The target was an MmcQ/YjbR family DNA-binding protein from Weissella.

Target sequence: MSSDELMILVEDTIKAKLVYPFNAGNMHSKIIYHVYENERNDKMIAMVYEVKNKVYINLKLTPEHVDQVVEIAGVSRGFHMSKRHWVTIDINNTDVSQAELVKMLHESERLIANF

Starting antibody Fv, numbered sequentially along each chain: VH: EVKLEESGGGLVQPGGSMKLSCAASGFGRKAIYLDWVRQSPEKGLEWVAEITSTRVSVAIHYAESVKGRFTVSRDDSKSSVYLQMNSLRAEDTGIYYCSGIVPRYWGQGTLVTVSA VL: QVVLTQSPGIMSASPGEKVTITCSASSSVHFFYWFQQKPGTSPKLWIYSARILESGVPARFRGSGSGTSYSLTISRMEAEDAATYYCQQSNKPPLTFGGGTKLEIK

Predicted complex (target, then binder):
Amino acid sequence: MSSDELMILVEDTIKAKLVYPFNAGNMHSKIIYHVYENERNDKMIAMVYEVKNKVYINLKLTPEHVDQVVEIAGVSRGFHMSKRHWVTIDINNTDVSQAELVKMLHESERLIANF
Amino acid sequence: EVKLEESGGGLVQPGGSMKLSCAASGFGRKAIYLDWVRQSPEKGLEWVAEITSTRVSVAIHYAESVKGRFTVSRDDSKSSVYLQMNSLRAEDTGIYYCSGIVPRYWGQGTLVTVSA
Amino acid sequence: QVVLTQSPGIMSASPGEKVTITCSASSSVHFFYWFQQKPGTSPKLWIYSARILESGVPARFRGSGSGTSYSLTISRMEAEDAATYYCQQSNKPPLTFGGGTKLEIK
């Protein structure tokens, strides 16, 4: 699954606006962070990015659910985010199924909608 | 506002065929994530099949008890998902529900009776 | 296939009692749900991702557990809580349900 294909899946799954808060102005970084925000409160629901030929997605879950899903191959605690509430998924090197990813996206959307 | 409505149930003889429909309305999203679940007094709630469908991929899975006999399909233009049931058996008798989007939405169910 | 075993199968509780329903899985699961069903109606999502109450579910309900052991708790039983409760796991297909717990009001 390419990053473009993952972005389509995210856009088809949740209601969010696509923004680029980490790729502004004077950034030298070659990493593009595709950030999906809640349309009302501007909080991040998901982030899609590619590093060293690996496609990643970051998602918010309850702390207890984070503890459960990090047991799945390819799932780790959030990179540069609250490790208590966020996970990072190496999408092409994981045991997370498409159905599971959709469920995680809906959970993140719900948690962020609740503030 | 999301609503799911099953239809197509009824009485059928063993070995017969039947097609169920799940009409979906009120979705603001393009992806369709639906499960077919049936319920009987003997088995309780039993998962039958799942479709996860986006513009880039479709994944369909079946319970072992129905694999090879049941087929899930979709018609995006009608926002509908179908369950084609062939070679029906008495143990397929039950109320068939479609449920969707993090099993939050359930239809009212449609009764399928397989009896001689 | 992951087998979910609910306990008890049937129970009664008086108004105001604490109720605990358990669901144990034959192997570790990561996606876990509770449903409420009243006679003549479809199942309703009650608790998703083990702990998150669905919108409109009273705050007296709580979901807990991880891995192979999960529970649904009602802090103070009310008459409207009388229903059958089902657990579900949905790691990868096949998805499986528990056998149900029928909760009655005394």
């Amino acid at each position: 699954m390419s990053s473009d294909e993952l972005m389509i899946l995210v856009e088809d799954t949740i209601k969010a606006k696509l923004v680029y808060p980490f790729n502004a102005g004077n950034m030298h970084s070659k990493i593009i962070y595709h950030v999906y925000e809640n349309e009302r409160n501007d909080k991040m629901i998901a982030m899609v990015y590619e590093v060293k030929n690996k496609v990643y997605i970051n998602l918010k879950l309850t702390p207890e659910h984070v503890d459960q899903v990090v047991e799945i191959a390819g799932v780790s605690r959030g990179f540069h985010m609250s490790k208590r509430h966020w996970v990072t998924i190496d999408i092409n090197n994981t045991d997370v199924s498409q159905a599971e990813l959709v469920k995680m996206l809906h959970e993140s959307e719900r948690l962020i909608a609740n503030f | 506002e999301v609503k799911l409505e099953e239809s197509g149930g009824g009485l059928v003889q063993p070995g017969g065929s039947m097609k169920l429909s799940c009409a979906a309305s009120g979705f603001g999203r393009k992806a369709i994530y639906l499960d077919w679940v049936r319920q009987s007094p003997e088995k309780g709630l039993e998962w039958v099949a799942e479709i996860t469908s986006t513009r880039v991929s479709v994944a369909i899975h079946y319970a072992e008890s129905v694999k090879g006999r049941f087929t899930v399909s979709r018609d995006d233009s009608k926002s509908s998902v179908y369950l084609q049931m062939n070679s029906l058996r008495a143990e397929d008798t039950g109320i068939y529900y479609c449920s969707g989007i993090v099993p939050r939405y359930w239809g009212q169910g449609t009764l399928v009776t397989v009896s001689a | 296939q992951v087998v979910l075993t609910q306990s008890p199968g049937i129970m009664s509780a008086s108004p105001g009692e604490k109720v605990t329903i358990t669901c144990s899985a034959s192997s570790s699961v990561h996606f876990f749900y509770w449903f409420q069903q009243k006679p003549g109606t479809s199942p309703k999502l009650w608790i998703y991702s083990a702990r998150i109450l669905e919108s409109g579910v009273p705050a007296r309900f709580r979901g807990s557990g991880s891995g192979t052991s999960y529970s649904l708790t009602i802090s103070r039983m009310e008459a409207e809580d009388a229903a059958t409760y089902y657990c579900q796991q949905s790691n990868k297909p096949p998805l499986t349900f528990g056998g149900g717990t029928k909760l009655e009001i005394k």

All structures and outcomes here were computed, not measured.

## Design 1: Four light-chain positions

In the L:Y33N/L:Y48K/L:R51N/L:L53I variant, the predicted hold on the target was far weaker than in the starting antibody, the first template. On the light chain (L:), L:Tyr48 had hydrogen-bonded to target Arg110, and L:Arg51 had formed a salt bridge with target Glu64. The variant could not be placed reliably, so the damage could not be traced to one substitution.

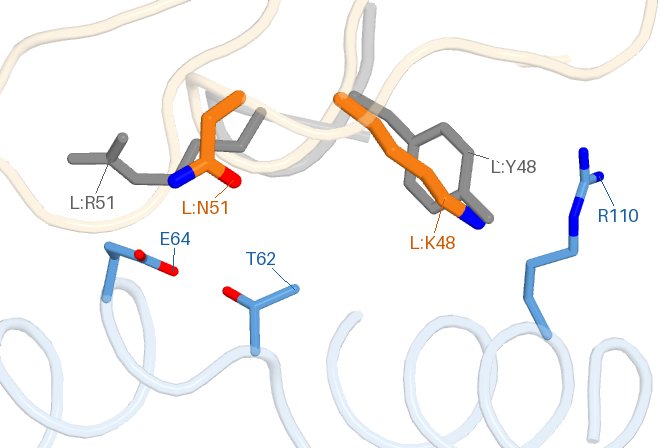
L:Y48K/L:R51N overlaid on the template's pose near Thr62, Glu64 and Arg110, with old side chains gray, new ones orange and target residues blue. Here and below, any dashes link polar atoms that lie close in one sampled model; only those that persist from model to model count as bonds in the text.

## Design 2: Lysine at L:48

Once L:Y48K was made alone, the binder was predicted to grip more loosely than the template. This framework position still lay against target Arg110, but a hydrogen bond had given way to two neighbouring positive charges, which probably repelled. The salt bridge from L:Arg51 to target Glu64 also disappeared.

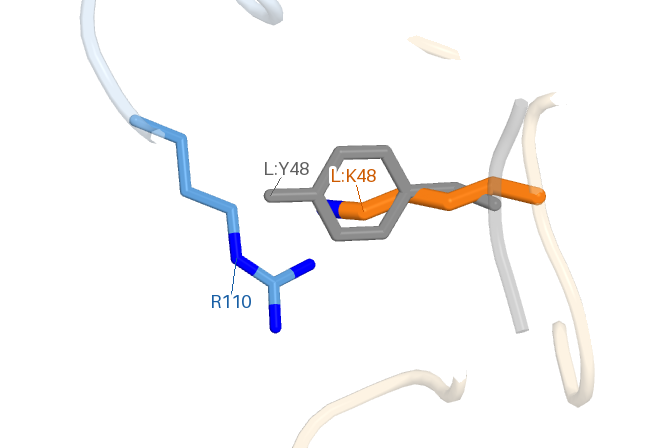
L:Y48K beside target Arg110.

## Design 3: Arginine at H:33

H:Y33R, in CDR-H1 of the heavy chain (H:), yielded a binder expected to grip far less firmly. The tyrosine had hydrogen-bonded to target Thr13 and rested against Val102. A charge may have suited that partly nonpolar spot poorly, though there was no trustworthy pose to check.

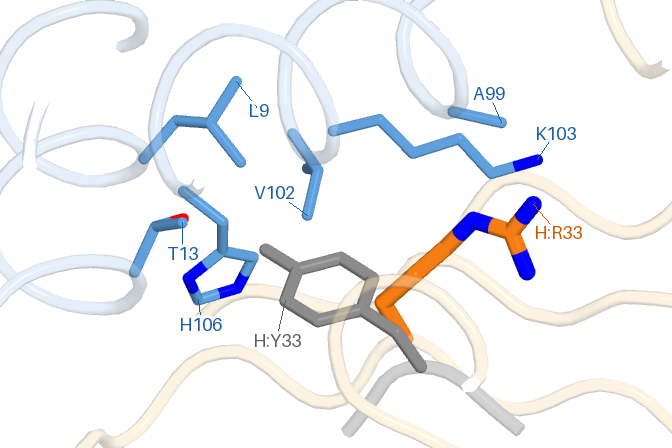
H:Y33R among target Leu9, Thr13, Val102 and Lys103.

## Design 4: Two heavy loops and L:48

In the H:V56L/H:S57D/H:V102L/L:Y48G variant, the modelled hold was weaker. H:Leu56 reached target Glu5 as well as Ile8, but H:Asp57 lost the serine's hydrogen bond to target Gln98, and L:Gly48 had no side chain to offer target Arg110. H:Arg29 also lost its bonds to target Thr13 and Glu109. Together, these losses apparently outweighed the gains.

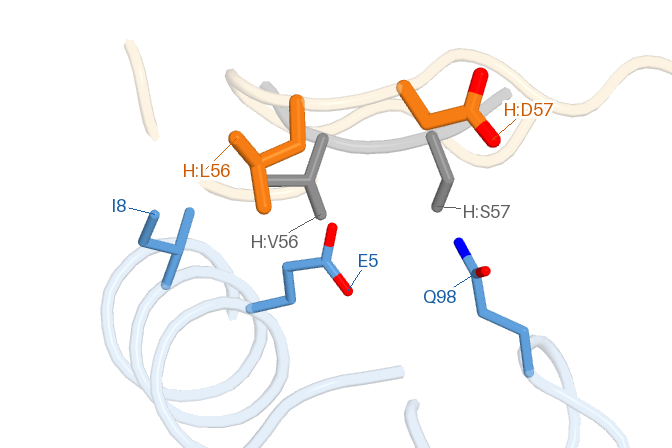
H:V56L/H:S57D with target Glu5, Ile8 and Gln98.

## Design 5: CDR-L1 and two heavy loops

With H:K30N/H:V102K/L:H30R/L:F31H made, the computed grip was far looser, and no dependable pose emerged. L:Phe31 had nestled among target His65, Glu100, Lys103 and Met104. A smaller, more polar histidine might have filled that site badly, but three other substitutions came with it.

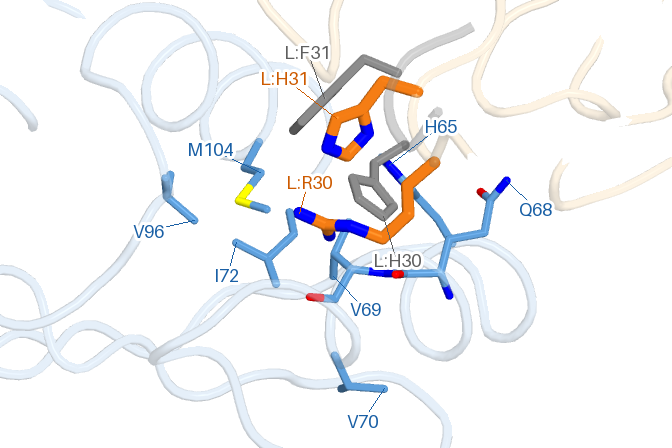
L:H30R/L:F31H overlaid on the template's pose near target His65, Gln68, Ile72 and Met104.

## Design 6: Three peripheral positions and L:48

H:K30M/H:I101V/L:S28W/L:Y48R gave a binder predicted to grip far less firmly. The first three positions had only grazed the target, whereas L:Tyr48 had engaged target Arg110. Charge repulsion was again plausible, but the binding mode was too uncertain to show it.

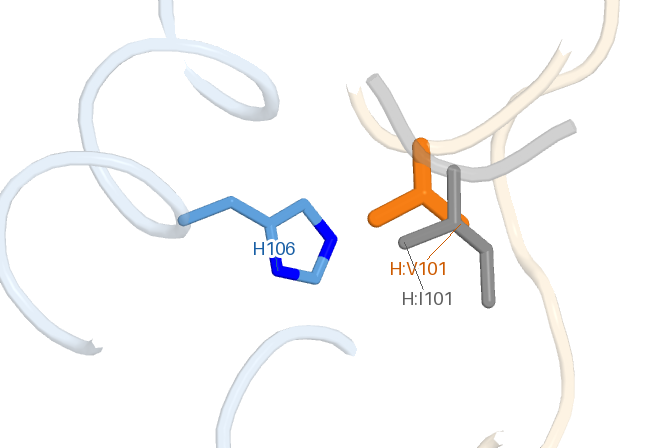
H:I101V beside target His106.

## Design 7: Serine at H:54

In the H:T54S variant, the predicted hold was stronger, and this became the template. Both residues only brushed target Leu9 and Gln98 from CDR-H2. Elsewhere, the L:Val29 backbone gained a hydrogen bond to target Gln68, while the H:Arg55 backbone lost one to target Asp12. Removing a methyl group may have let the antibody settle differently, but the contacts offered no clear explanation.

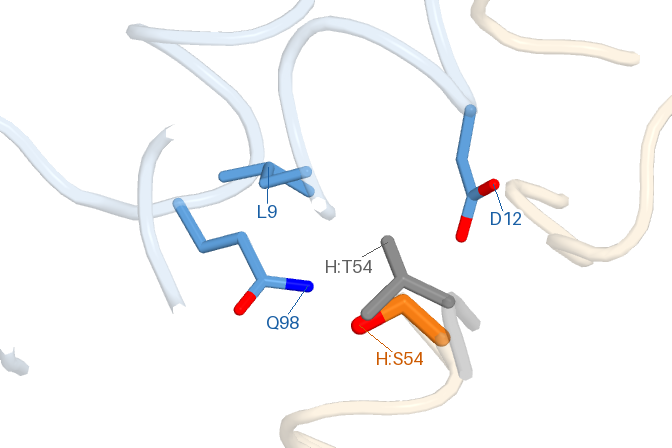
H:T54S with target Leu9, Asp12 and Gln98.

## Design 8: Isoleucine at L:30

Once L:H30I was made, the binder was expected to grip far more loosely than the new template. Isoleucine kept this CDR-L1 position's backbone hydrogen bond to target His65, but lost the histidine's bond to the target Gln68 backbone and its contact with Val69. Nonpolar packing seemed a poor replacement for a ring that could also hydrogen-bond.

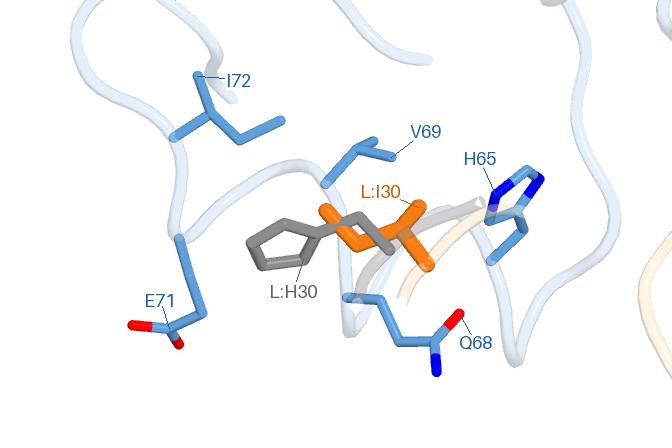
L:H30I against target His65, Gln68, Val69 and Ile72.

## Design 9: Four loops

H:Y33H/H:T52D/L:H30S/L:N91S yielded a far less firm predicted grip, with no credible placement on the target. Serine removed the L:His30 ring, and the heavy-chain substitutions put more polar groups where the template had touched target Leu9, Ala99 and Val102. Either could have contributed.

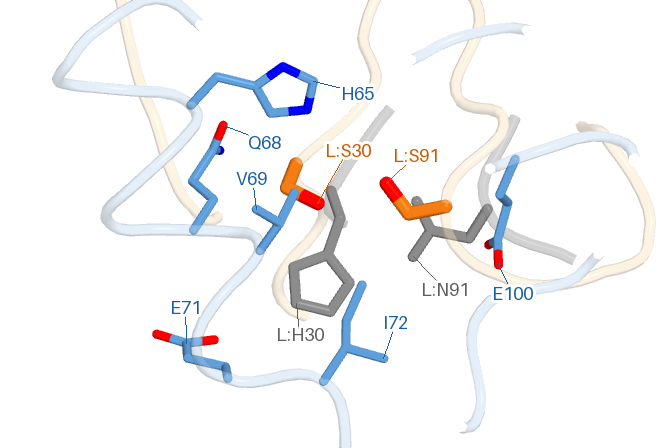
L:H30S/L:N91S overlaid on the template's pose near target His65, Gln68 and Glu100.

## Design 10: Arginine at L:30

In the L:H30R variant, the computed hold was weaker. Arginine gained a salt bridge to target Glu100 but gave up both the packing and the hydrogen bond at target Gln68. As with isoleucine, the histidine's particular fit against this helix appeared hard to replace.

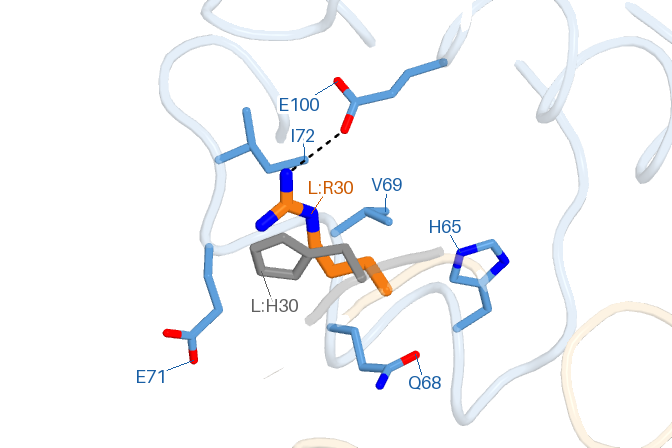
L:H30R with target His65, Gln68, Ile72 and Glu100.

## Design 11: CDR-H2 and two light-chain aromatics

After H:E50D/H:R55G/L:F31H/L:Y48S, the modelled grip was far looser. Glycine could not keep the salt bridge from H:Arg55 to target Asp12, and two rings that had lain against the target's Glu100 to Glu107 stretch were replaced. The pose was unresolved, as was each substitution's share.

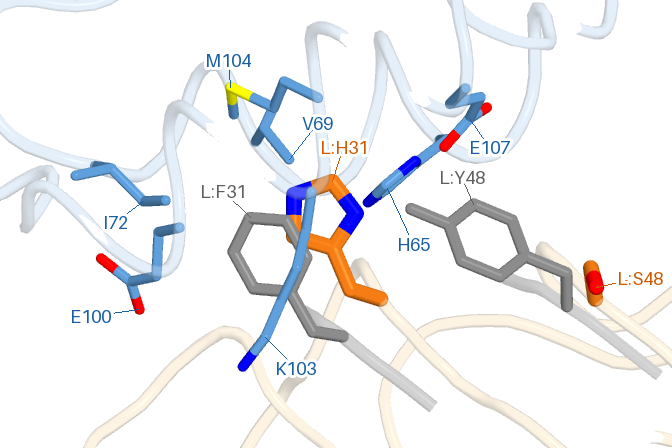
L:F31H/L:Y48S overlaid on the template's pose near target His65, Lys103, Met104 and Glu107.

## Design 12: Two heavy loops and L:48 revisited

H:T52L/H:S57I/H:V102T/L:Y48W produced a binder predicted to grip more firmly, and all four entered the template. L:Trp48 gave up the tyrosine's hydrogen bond, by then to the target Lys103 backbone, but spread across Glu107, Arg110 and Leu111. H:Ile57 similarly traded a hydrogen bond for packing against target Leu9 and Gln98. H:Thr102 added a hydrogen bond to target His106, while H:Leu52 scarcely reached target Ala99. Broader packing probably helped, though no substitution was tested alone.

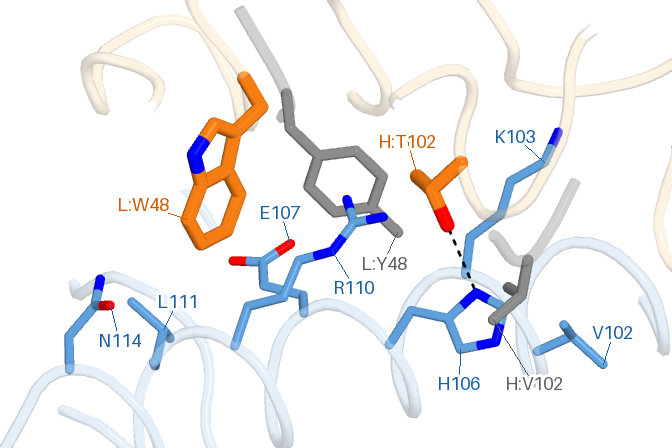
L:Y48W/H:V102T with target His106, Glu107, Arg110 and Leu111.

## Design 13: Leucine at H:101

In the H:I101L variant, the predicted hold was essentially unchanged, so isoleucine stayed. Both isomers leaned on target His106 and bonded to Arg110 through the CDR-H3 backbone, suggesting that branching mattered little here.

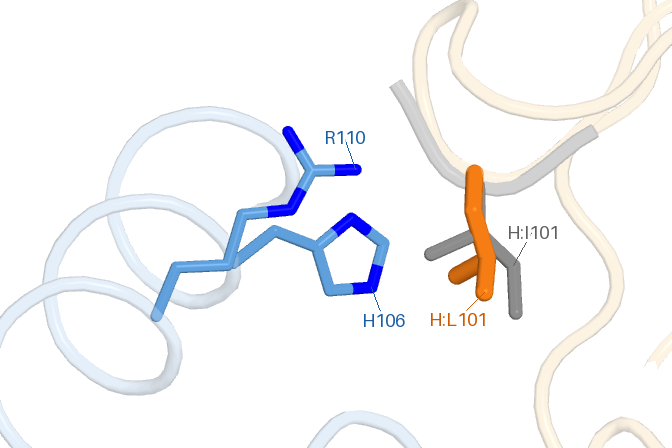
H:I101L with target His106 and Arg110.

## Design 14: Phenylalanine at H:103

Once H:P103F was made, the binder was expected to grip more tightly, and it became the template. Neither residue touched the target consistently, so direct contacts did not explain the gain. Replacing proline may have eased the conformation of CDR-H3.

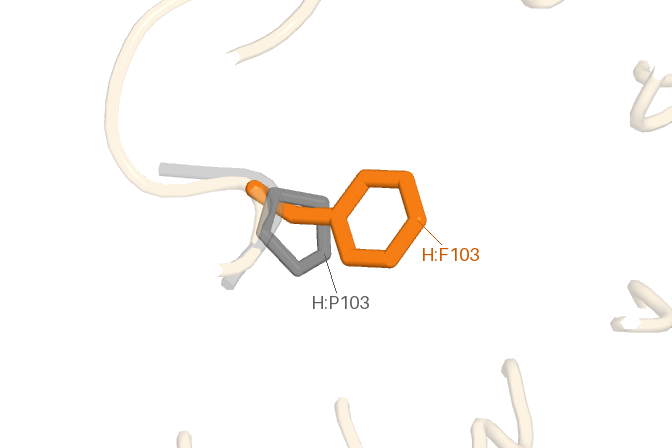
H:P103F, with no target residue near enough to draw.

## Design 15: Glutamine at L:52

L:I52Q yielded a binder modelled to grip about as firmly, and it was not kept. Glutamine preserved this CDR-L2 position's contact with target Thr62 and added Leu111, to no evident benefit.

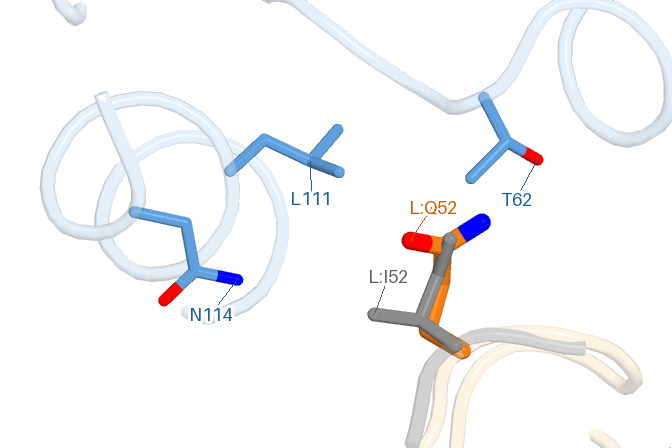
L:I52Q near target Thr62, Leu111 and Asn114.

## Design 16: CDR-H1, CDR-H2 and CDR-L2

In the H:F27L/H:G28Y/H:R55Y/L:I52S variant, the computed hold was weaker. H:Tyr28 gained contacts with target Ile14 and Lys15 and a hydrogen bond to Glu109, but H:Arg29 lost its salt bridge to that glutamate. H:Tyr55 still touched target Ile8 but had no charge to pair with Asp12. Losing two salt bridges plausibly cost more than the new contacts returned.

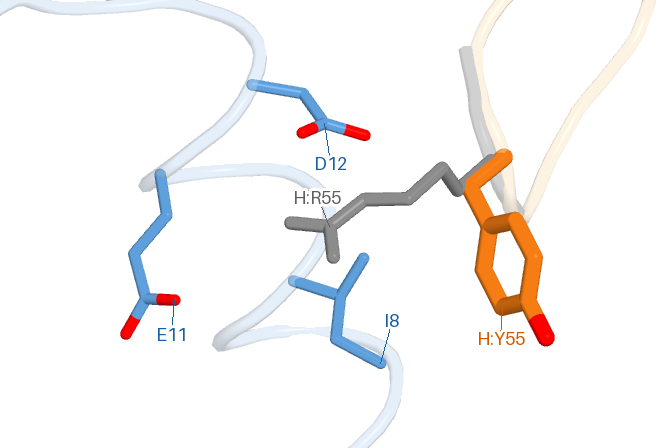
H:R55Y with target Ile8, Glu11 and Asp12.

## Design 17: CDR-H2, CDR-H3 and CDR-L1

With H:L52R/H:V56P/H:R104E/L:H30N made, the predicted grip was far looser. H:Glu104 replaced a like-charge encounter with salt bridges to target Lys103 and Arg110. However, the antibody sat differently, with H:Pro56 disengaged from target Glu5, Ile8 and Leu9, and L:Asn30 from target His65, Gln68 and Val69. Better local charge pairing apparently could not compensate.

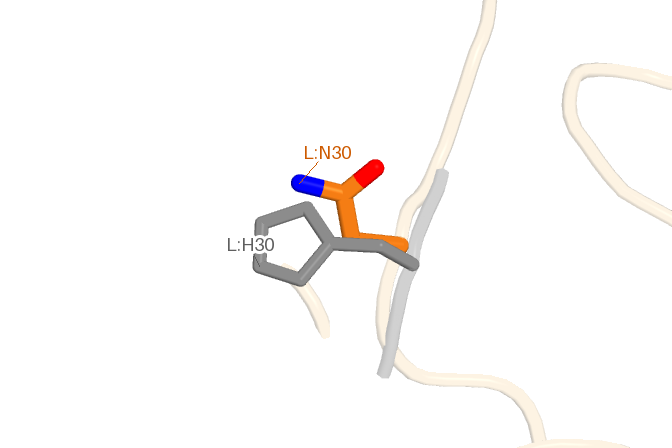
L:H30N with the template overlaid on the new pose and no target residue near enough to draw.

## The best design

Design 14 was best overall, predicted to bind far better than the start. It carried H:T52L/H:T54S/H:S57I/H:V102T/H:P103F/L:Y48W.

Final sequence: VH: EVKLEESGGGLVQPGGSMKLSCAASGFGRKAIYLDWVRQSPEKGLEWVAEILSSRVIVAIHYAESVKGRFTVSRDDSKSSVYLQMNSLRAEDTGIYYCSGITFRYWGQGTLVTVSA VL: QVVLTQSPGIMSASPGEKVTITCSASSSVHFFYWFQQKPGTSPKLWIWSARILESGVPARFRGSGSGTSYSLTISRMEAEDAATYYCQQSNKPPLTFGGGTKLEIK

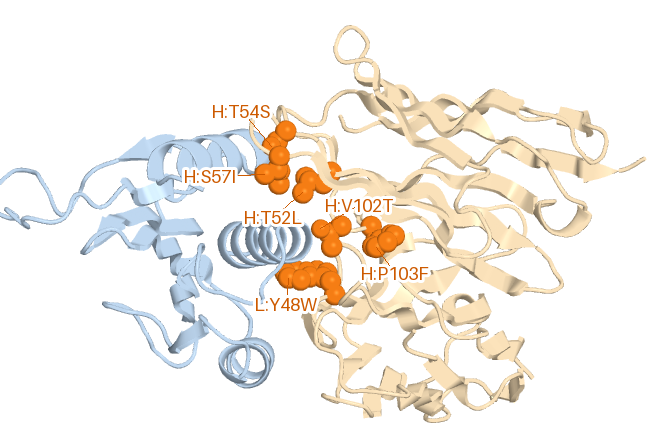
The final complex, with the target pale blue, the binder pale orange and substituted side chains as orange spheres.

## What the predictions favored

On the light chain, the predictions favored three rings: L:His30 packing and hydrogen-bonding around target His65 and Gln68, L:Phe31 against target Met104 and its neighbours, and an aromatic at L:48 over target Glu107 to Leu111. The best design also kept three arginines opposite target acids: H:Arg29 with Glu109, H:Arg55 with Asp12 and L:Arg51 with Glu64.

On the heavy chain, they favored H:Tyr33 against target Val102, nonpolar side chains at H:56 and H:57 along target Ile8 and Leu9, and H:Thr102 bonding to target His106, although H:Ile57 and H:Thr102 were supported only as part of a group. H:Ser54 and H:Phe103 each helped with little or no direct contact.

The substitutions to avoid were those placing positive charge at L:48 or H:33, or replacing L:His30. A new salt bridge did not improve predicted binding when established packing and hydrogen bonds were lost alongside it.